Student: How does the starting minibinder sit on its target, a macro domain-containing protein?

Target: MASLRVFKGDITQLDVDCIVNAANSSLLGGGGVDGAIHLAGGPALLDECKSLGGCETGQAKITKGYHLKARHIIHTVGPIWHEHSPNEADQLLLSCYLNSLKLCLKKNLQTIAFPAISTGIYGFPPKRAAPLVVKNVRDFCRNHPELKEVIFCCFDIENKSLYEEALRH

Starting design: MKTEEHKKMILEFLEKNNIDPEEIAYRLSNDESLSRVFLSIYEKELNELIEKFMSGKISWEEYMIELYRIMKESYEKAKKEVKQ

This is the structural model for those sequences.
Amino acid sequence: MASLRVFKGDITQLDVDCIVNAANSSLLGGGGVDGAIHLAGGPALLDECKSLGGCETGQAKITKGYHLKARHIIHTVGPIWHEHSPNEADQLLLSCYLNSLKLCLKKNLQTIAFPAISTGIYGFPPKRAAPLVVKNVRDFCRNHPELKEVIFCCFDIENKSLYEEALRH
Amino acid sequence: MKTEEHKKMILEFLEKNNIDPEEIAYRLSNDESLSRVFLSIYEKELNELIEKFMSGKISWEEYMIELYRIMKESYEKAKKEVKQ
């Protein structure tokens, strides 16, 4: 089973096979981690994103890493918390993680780093998200031994603590 | 090389205009009512900017600068609305 760990820091600096971008449905950049990824990746990344034609909530699409240390970027669109029932938002959030992991496997890639999808501007409660995400990602990893490492990359101490607590269970 | 020069120009724009995207994102993540108002403003501004970019009217550098500018402006507008 993959190593699961928490890292507080800049996802754009990670030397992994894939980083995950918390994108909007256009896939053409935005605020937060999305802006940082596009700045680091450069104009060729944005050009490839144009060709993807957007992405629905809960879905994921993959691009090259361009100027990032990561070899690929997986762009996924998390739920906006207030647009869904809590249970629907849970399922859409999980779909982001599971579809990203499936793309990683499809490309025969072994290491992946996730931001805290939807828990920023999109308003998903961090205390709800962390245990839900960790449980389901761990279950996926148990069934897919070809994955070697999953990093939960957190911007702040609260999310770091929540993910570390979730990993203890 | 050209990409590195363009990144430097964008980072200088952020510094000159006192735009801290990480701080804005952090504050929004910790205030539900503010983030709701921000999203309604920002999504409209973003859609308009995307239209310009997809029509070929602006460069990558201009697009990246504008992404940060509309994030800051939408954040400031949202703060004013929530106080009212």
């Amino acid at each position: 089973m993959a190593s699961l760990r928490v890292f507080k820091g800049d996802i754009t600096q990670l030397d992994v096979d894939c980083i995950v971008n918390a994108a909007n449905s256009s896939l053409l950049g935005g605020g937060g981690v999305d802006g940082a990824i596009h700045l680091a990746g450069g104009p060729a990344l944005l050009d490839e994103c144009k060709s993807l034609g957007g992405c629905e909530t809960g879905q994921a699409k993959i691009t090259k890493g361009y100027h990032l240390k990561a070899r690929h970027i997986i762009h996924t669109v998390g739920p906006i918390w207030h647009e869904h029932s809590p249970n629907e938002a849970d399922q859409l959030l999980l779909s982001c993680y599971l579809n990203s992991l499936k793309l990683c496997l499809k490309k025969n890639l072994q290491t992946i780093a996730f931001p805290a999808i939807s828990t920023g501007i999109y308003g998903f409660p961090p205390k709800r998200a962390a245990p839900l995400v960790v449980k389901n990602v761990r279950d996926f990893c148990r069934n897919h031994p070809e994955l070697k490492e999953v990093i939960f990359c957190c911007f702040d101490i609260e999310n770091k603590s929540l993910y570390e607590e979730a990993l203890r269970h | 090389m050209k990409t590195e020069e363009h990144k430097k120009m964008i980072l200088e724009f952020l510094e000159k205009n006192n735009i801290d995207p990480e701080e804005i994102a952090y504050r929004l993540s910790n205030d539900e009512s503010l983030s709701r108002v921000f999203l309604s403003i920002y999504e409209k501004e973003l859609n308009e900017l995307i239209e310009k970019f997809m029509s070929g009217k602006i460069s990558w550098e201009e697009y990246m600068i504008e992404l940060y500018r509309i994030m800051k402006e939408s954040y400031e507008k949202a703060k004013k609305e929530v106080k009212q």

Tutor: It uses four helices. Helix 1 rests on target Leu39, helices 2 and 3 meet the loop around target Ile121, and helix 4 lies along the target's glycine-rich loop and the adjoining helices. These structures and every change in binding are computed, with no confirmation by measurement.

Student: Binder Leu46 grazes target Asn24 and Gly29, and binder Leu67 rests on that glycine. Is it true that L46S/L67I would leave binding unaffected?

Tutor: No, predicted binding drops sharply. Ile67 shifts to target Gly30, Ser46 has no lasting contact, and binder Tyr26 loses target Phe155. The leucines may fit this loop better, though either edit could be responsible.

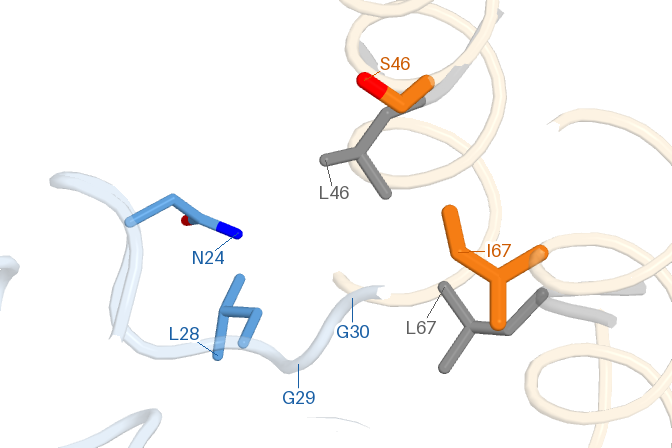
L46S/L67I near target Asn24, Gly29 and Gly30, with old side chains gray, new ones orange and target residues blue. Throughout, dashed lines are the polar contacts of just the one model drawn; the text counts only contacts that most of the models share.

Student: Binder Arg36 touches target His82, and binder Met54 touches target Leu28 and Lys50. Could you help me understand how R36H/M54L affects recognition?

Tutor: Modelled recognition looks essentially the same. Both replacements keep those partners, suggesting some tolerance at each position.

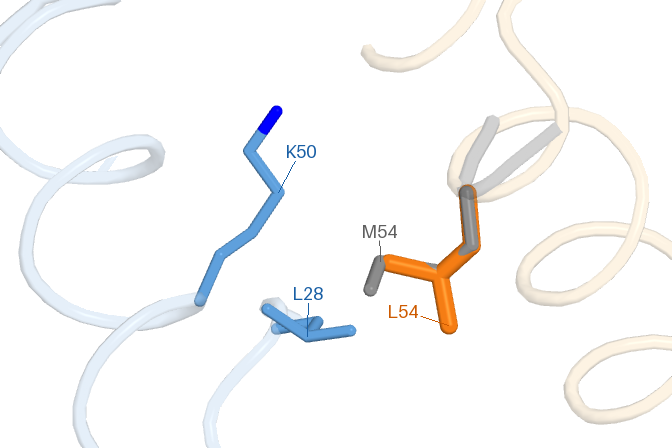
M54L beside target Leu28 and Lys50.

Student: Binder Tyr42 hydrogen-bonds to the backbone of target Gly31, near binder Leu67 on target Gly29. Would Y42F/L67M bind better or worse than the parent, our best design so far?

Tutor: Far worse, by prediction. Phe42 lacks the hydroxyl for that bond, and Met67 moves to target Gly30. The lost bond is a plausible cause, despite a new one between binder Thr3 and target His67, but both variants replacing Leu67 fare badly.

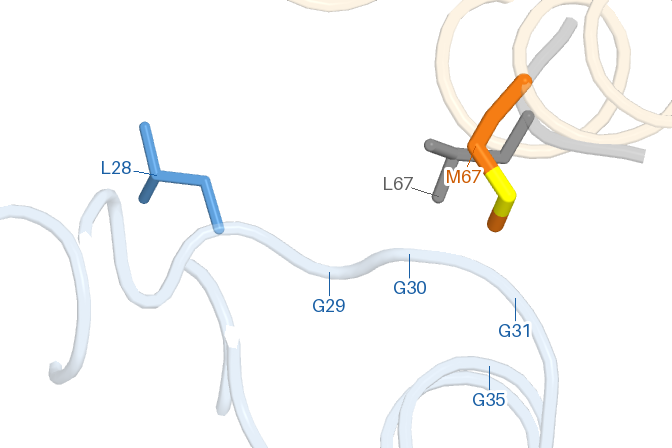
L67M near target Gly29, Gly30 and Gly31.

Student: Binder Leu28 meets target Ile121, and binder Tyr68 hydrogen-bonds to the backbone of target Gly35. Tell me plainly whether L28Y/Y68W helps or harms.

Tutor: Neither, really, in the model. Tyr28 keeps its partner, while Trp68 covers target Gly31, Gly35, Ala36 and Leu39. The binder shifts, and its Glu32 loses a hydrogen bond to target His82. Broader packing may offset the lost bonds.

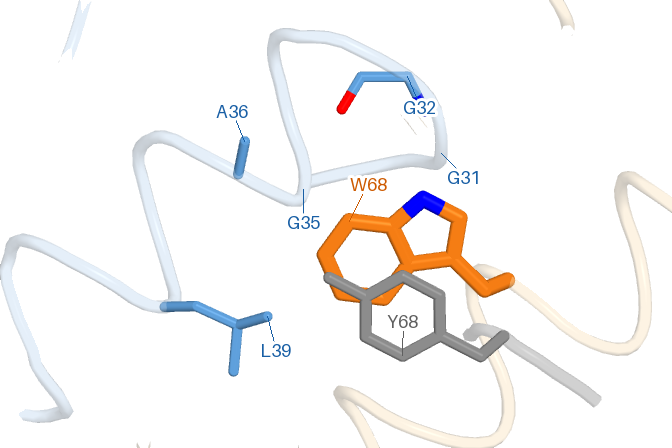
Y68W near target Gly31, Gly35, Ala36 and Leu39.

Student: Binder Tyr63 hydrogen-bonds to the backbone of target Leu28 and lies against target Leu28 and Leu46. What would you expect from L28N/Y63I, which also replaces the leucine on target Ile121?

Tutor: Expect much weaker binding, likely. The variant cannot be placed reliably, so its contacts offer no explanation.

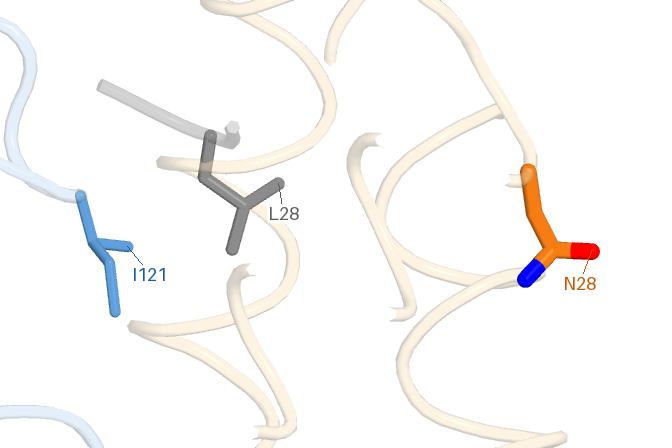
L28N near target Ile121, with the variant laid onto the parent's pose.

Student: Binder Glu22 touches target Phe155, and binder Met71 touches target Gly31. Would E22M/M71Y leave binding unaffected?

Tutor: No, predicted binding rises, and this becomes the parent. Met22 adds target Gly32 and Val33, while Tyr71 bridges target Gly31 and Ile121. Methionine probably suits that nonpolar patch better than a charge, and a ring can lie close against glycine, though neither edit is tested alone.

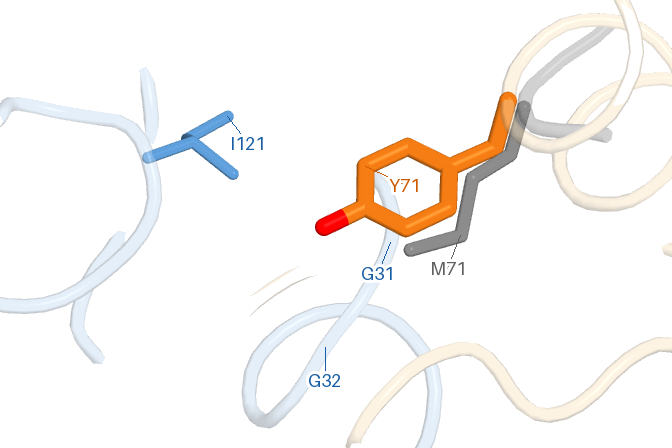
M71Y near target Gly31, Gly32 and Ile121.

Student: Binder Tyr26 now rests on target Asp156, and binder Arg36 on target His82. I wonder what Y26L/R36K does to recognition.

Tutor: Computed recognition looks essentially the same. Both contacts persist, so neither seems to need its original side chain.

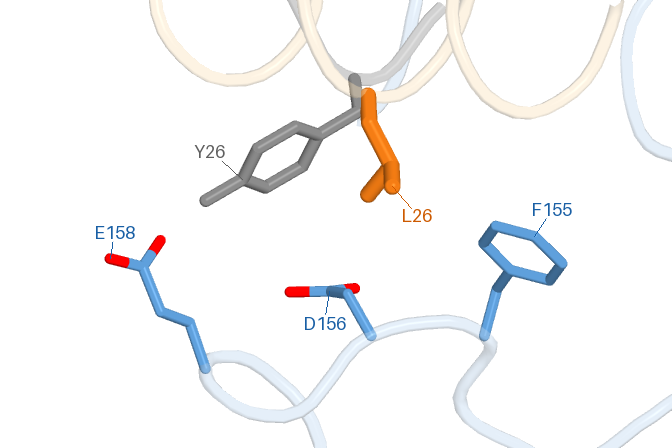
Y26L near target Phe155, Asp156 and Glu158.

Student: Binder Ile10 touches target Leu39, while the binder's own Leu39 meets target Ile121 and Tyr122. Would I10L/L39R bind better or worse than the parent?

Tutor: Far worse, the prediction says. Leu10 keeps its contact. Arg39 reaches target Ile80 and Tyr122 and hydrogen-bonds to the backbone of target Ile121, but binder Tyr71 loses that isoleucine. Placing a charge among nonpolar groups may cost more than the bond repays.

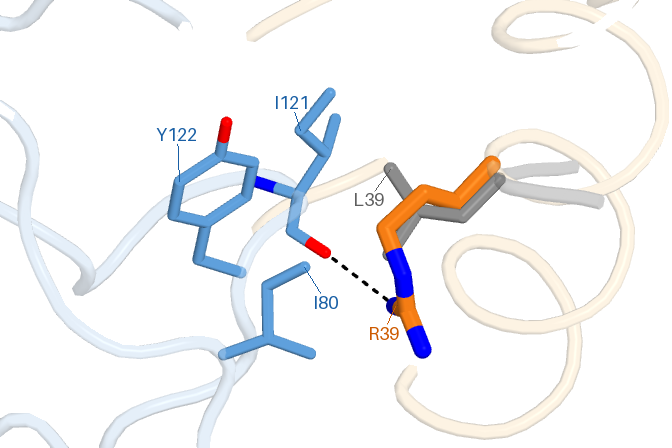
L39R near target Ile80, Ile121 and Tyr122.

Student: Binder Thr3 touches target Pro43, and binder Met22 covers target Gly32, Val33 and Phe155. Plainly, does T3L/M22L help or harm?

Tutor: Neither, as modelled. Leu3 trades the proline for target Gly42 and His67, while Leu22 loses target Phe155. The effects may be small, or may cancel.

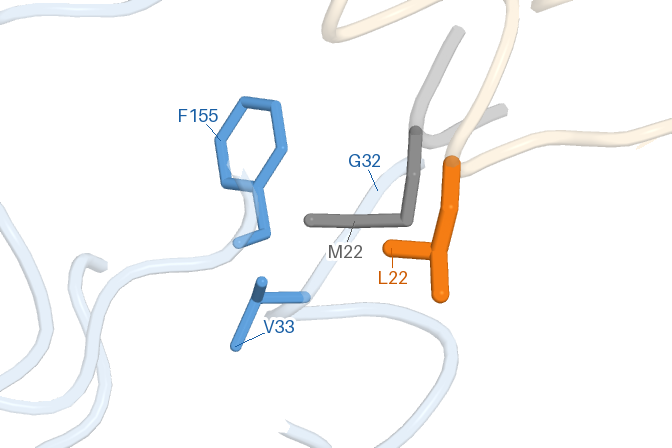
M22L near target Gly32, Val33 and Phe155.

Student: Binder Asn30 brushes target Glu158, and binder Leu39 sits against target Ile121 and Tyr122. What would you expect from N30S/L39I?

Tutor: Expect roughly unchanged binding. Ser30 has no stable partner, while Ile39 keeps both and adds target Ile80. Staying nonpolar probably preserves the fit.

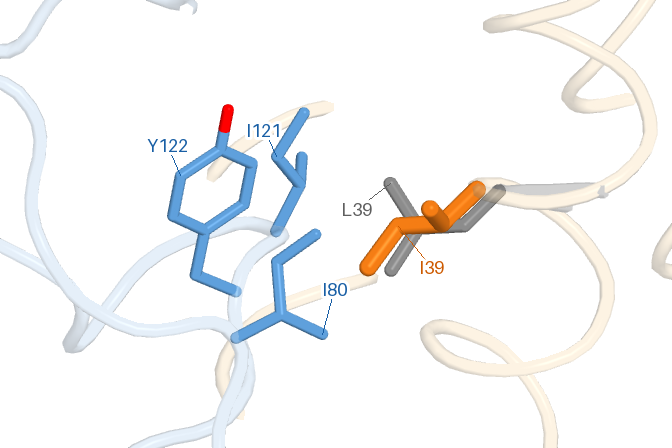
L39I near target Ile80, Ile121 and Tyr122.

Student: Binder Tyr63 bonds to target Leu28's backbone and touches target Leu46, while binder Tyr71 spans target Gly31 and Ile121. Is it true that Y63F/Y71L would leave binding unaffected?

Tutor: No, computed binding drops. Phe63 touches both leucines but cannot make the hydrogen bond, and Leu71 reaches only the glycine. Either loss could matter.

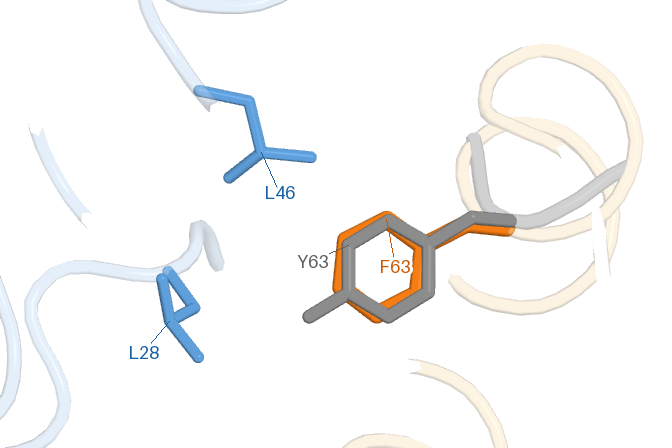
Y63F beside target Leu28 and Leu46.

Student: Binder Ser29 lies against target Gly120. Could you explain the effect of S29V/Y71F, which also changes the tyrosine on target Gly31 and Ile121?

Tutor: Predicted recognition suffers. Val29 only skims target Thr119 and Gly120, and Phe71 loses target Ile121. Tyrosine's hydroxyl may supply useful reach, or branched valine may fit the loop poorly.

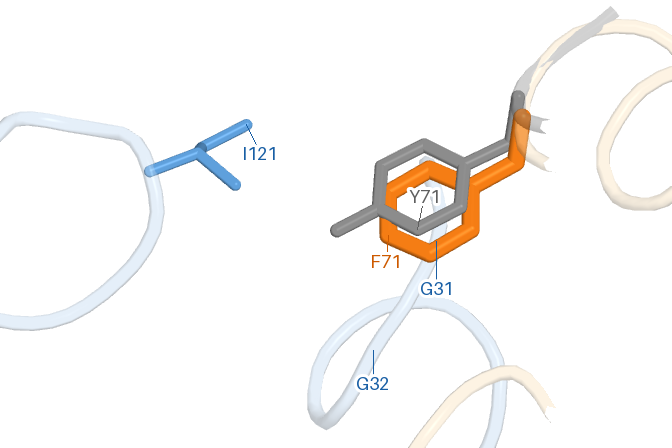
Y71F near target Gly31, Gly32 and Ile121.

Student: Binder Met54 meets target Leu28 and Lys50, and binder Met64 meets target His38 and Leu39. Would M54I/M64L bind better or worse than the parent?

Tutor: Worse, in the model. Ile54 loses the lysine, while Leu64 keeps both partners. Since leucine at 54 retains that contact, isoleucine's branching near the backbone may be the trouble, although Leu64 could contribute.

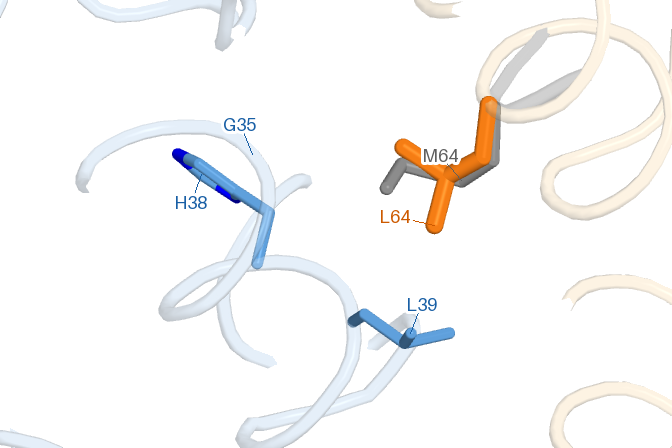
M64L near target Gly35, His38 and Leu39.

Student: Binder Tyr26 touches target Asp156, and binder Tyr68 both bonds to and rests on target Gly35. Tell me whether Y26F/Y68K helps or harms.

Tutor: It greatly harms predicted binding. Phe26 adds target Phe155, but Lys68 finds no lasting partner, and binder Lys7, Ile10 and Leu11 all leave target Leu39. A large ring at 68 may support that whole patch, which would fit tryptophan being tolerated.

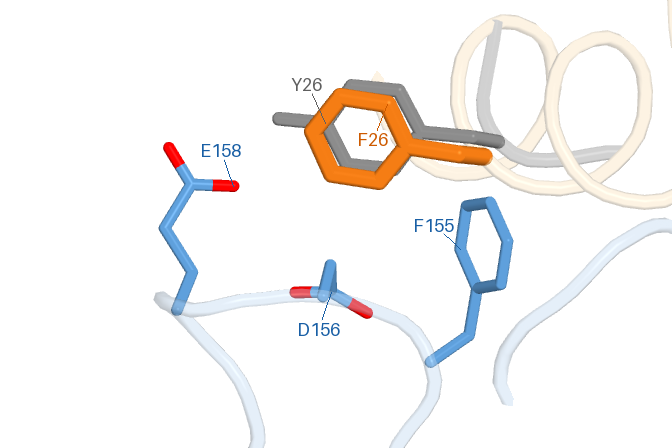
Y26F near target Phe155, Asp156 and Glu158.

Student: Binder Thr3 rests on target Pro43, and binder Ser35 grazes target Ile121. What would you expect from T3F/S35Q?

Tutor: Expect stronger binding, probably, so both edits are kept. Phe3 spreads over target Ala40, Gly42, Pro43 and His67, and Gln35 settles against target Ile121. The larger side chains seem to cover spare surface, though their contributions cannot be separated.

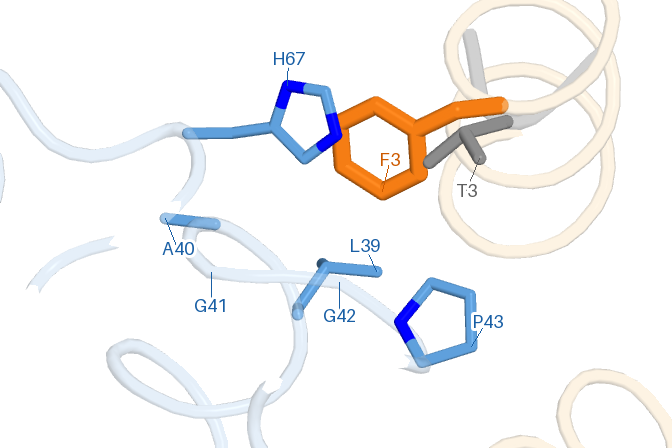
T3F near target Ala40, Gly42, Pro43 and His67.

Student: Which design comes out best overall?

Tutor: The one carrying T3F/E22M/S35Q/M71Y. It is predicted to bind far better than the start, with a confidently modelled interface.

Final design: MKFEEHKKMILEFLEKNNIDPMEIAYRLSNDESLQRVFLSIYEKELNELIEKFMSGKISWEEYMIELYRIYKESYEKAKKEVKQ

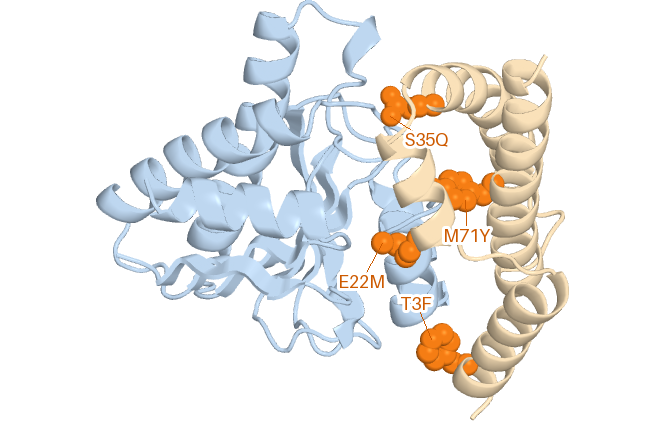
The final complex, target pale blue and binder pale orange, with the T3F/E22M/S35Q/M71Y side chains as orange spheres.

Student: So what does this target want from a binder?

Tutor: The predictions favor tyrosines along its exposed backbone. Binder Tyr42, Tyr63 and Tyr68 hydrogen-bond to target Gly31, Leu28 and Gly35 respectively, and binder Tyr71 links target Gly31 to Ile121.

They also favor broad, mostly nonpolar packing. Binder Leu28, Gln35, Phe38 and Leu39 surround target Ile121, binder Met22 covers target Val33 and Phe155, and binder Phe3 and Trp60 lie over target Gly42 and Pro43. Binder positions 26, 30 and 36 appear more forgiving.

Because the edits come in pairs, the warnings are inferences. In the binder, the predictions favor avoiding positive charge at 39 and 68, keeping the tyrosines at 42, 63 and 71 and the leucines at 46 and 67, and treating even conservative nonpolar swaps at 54 and 64 with care.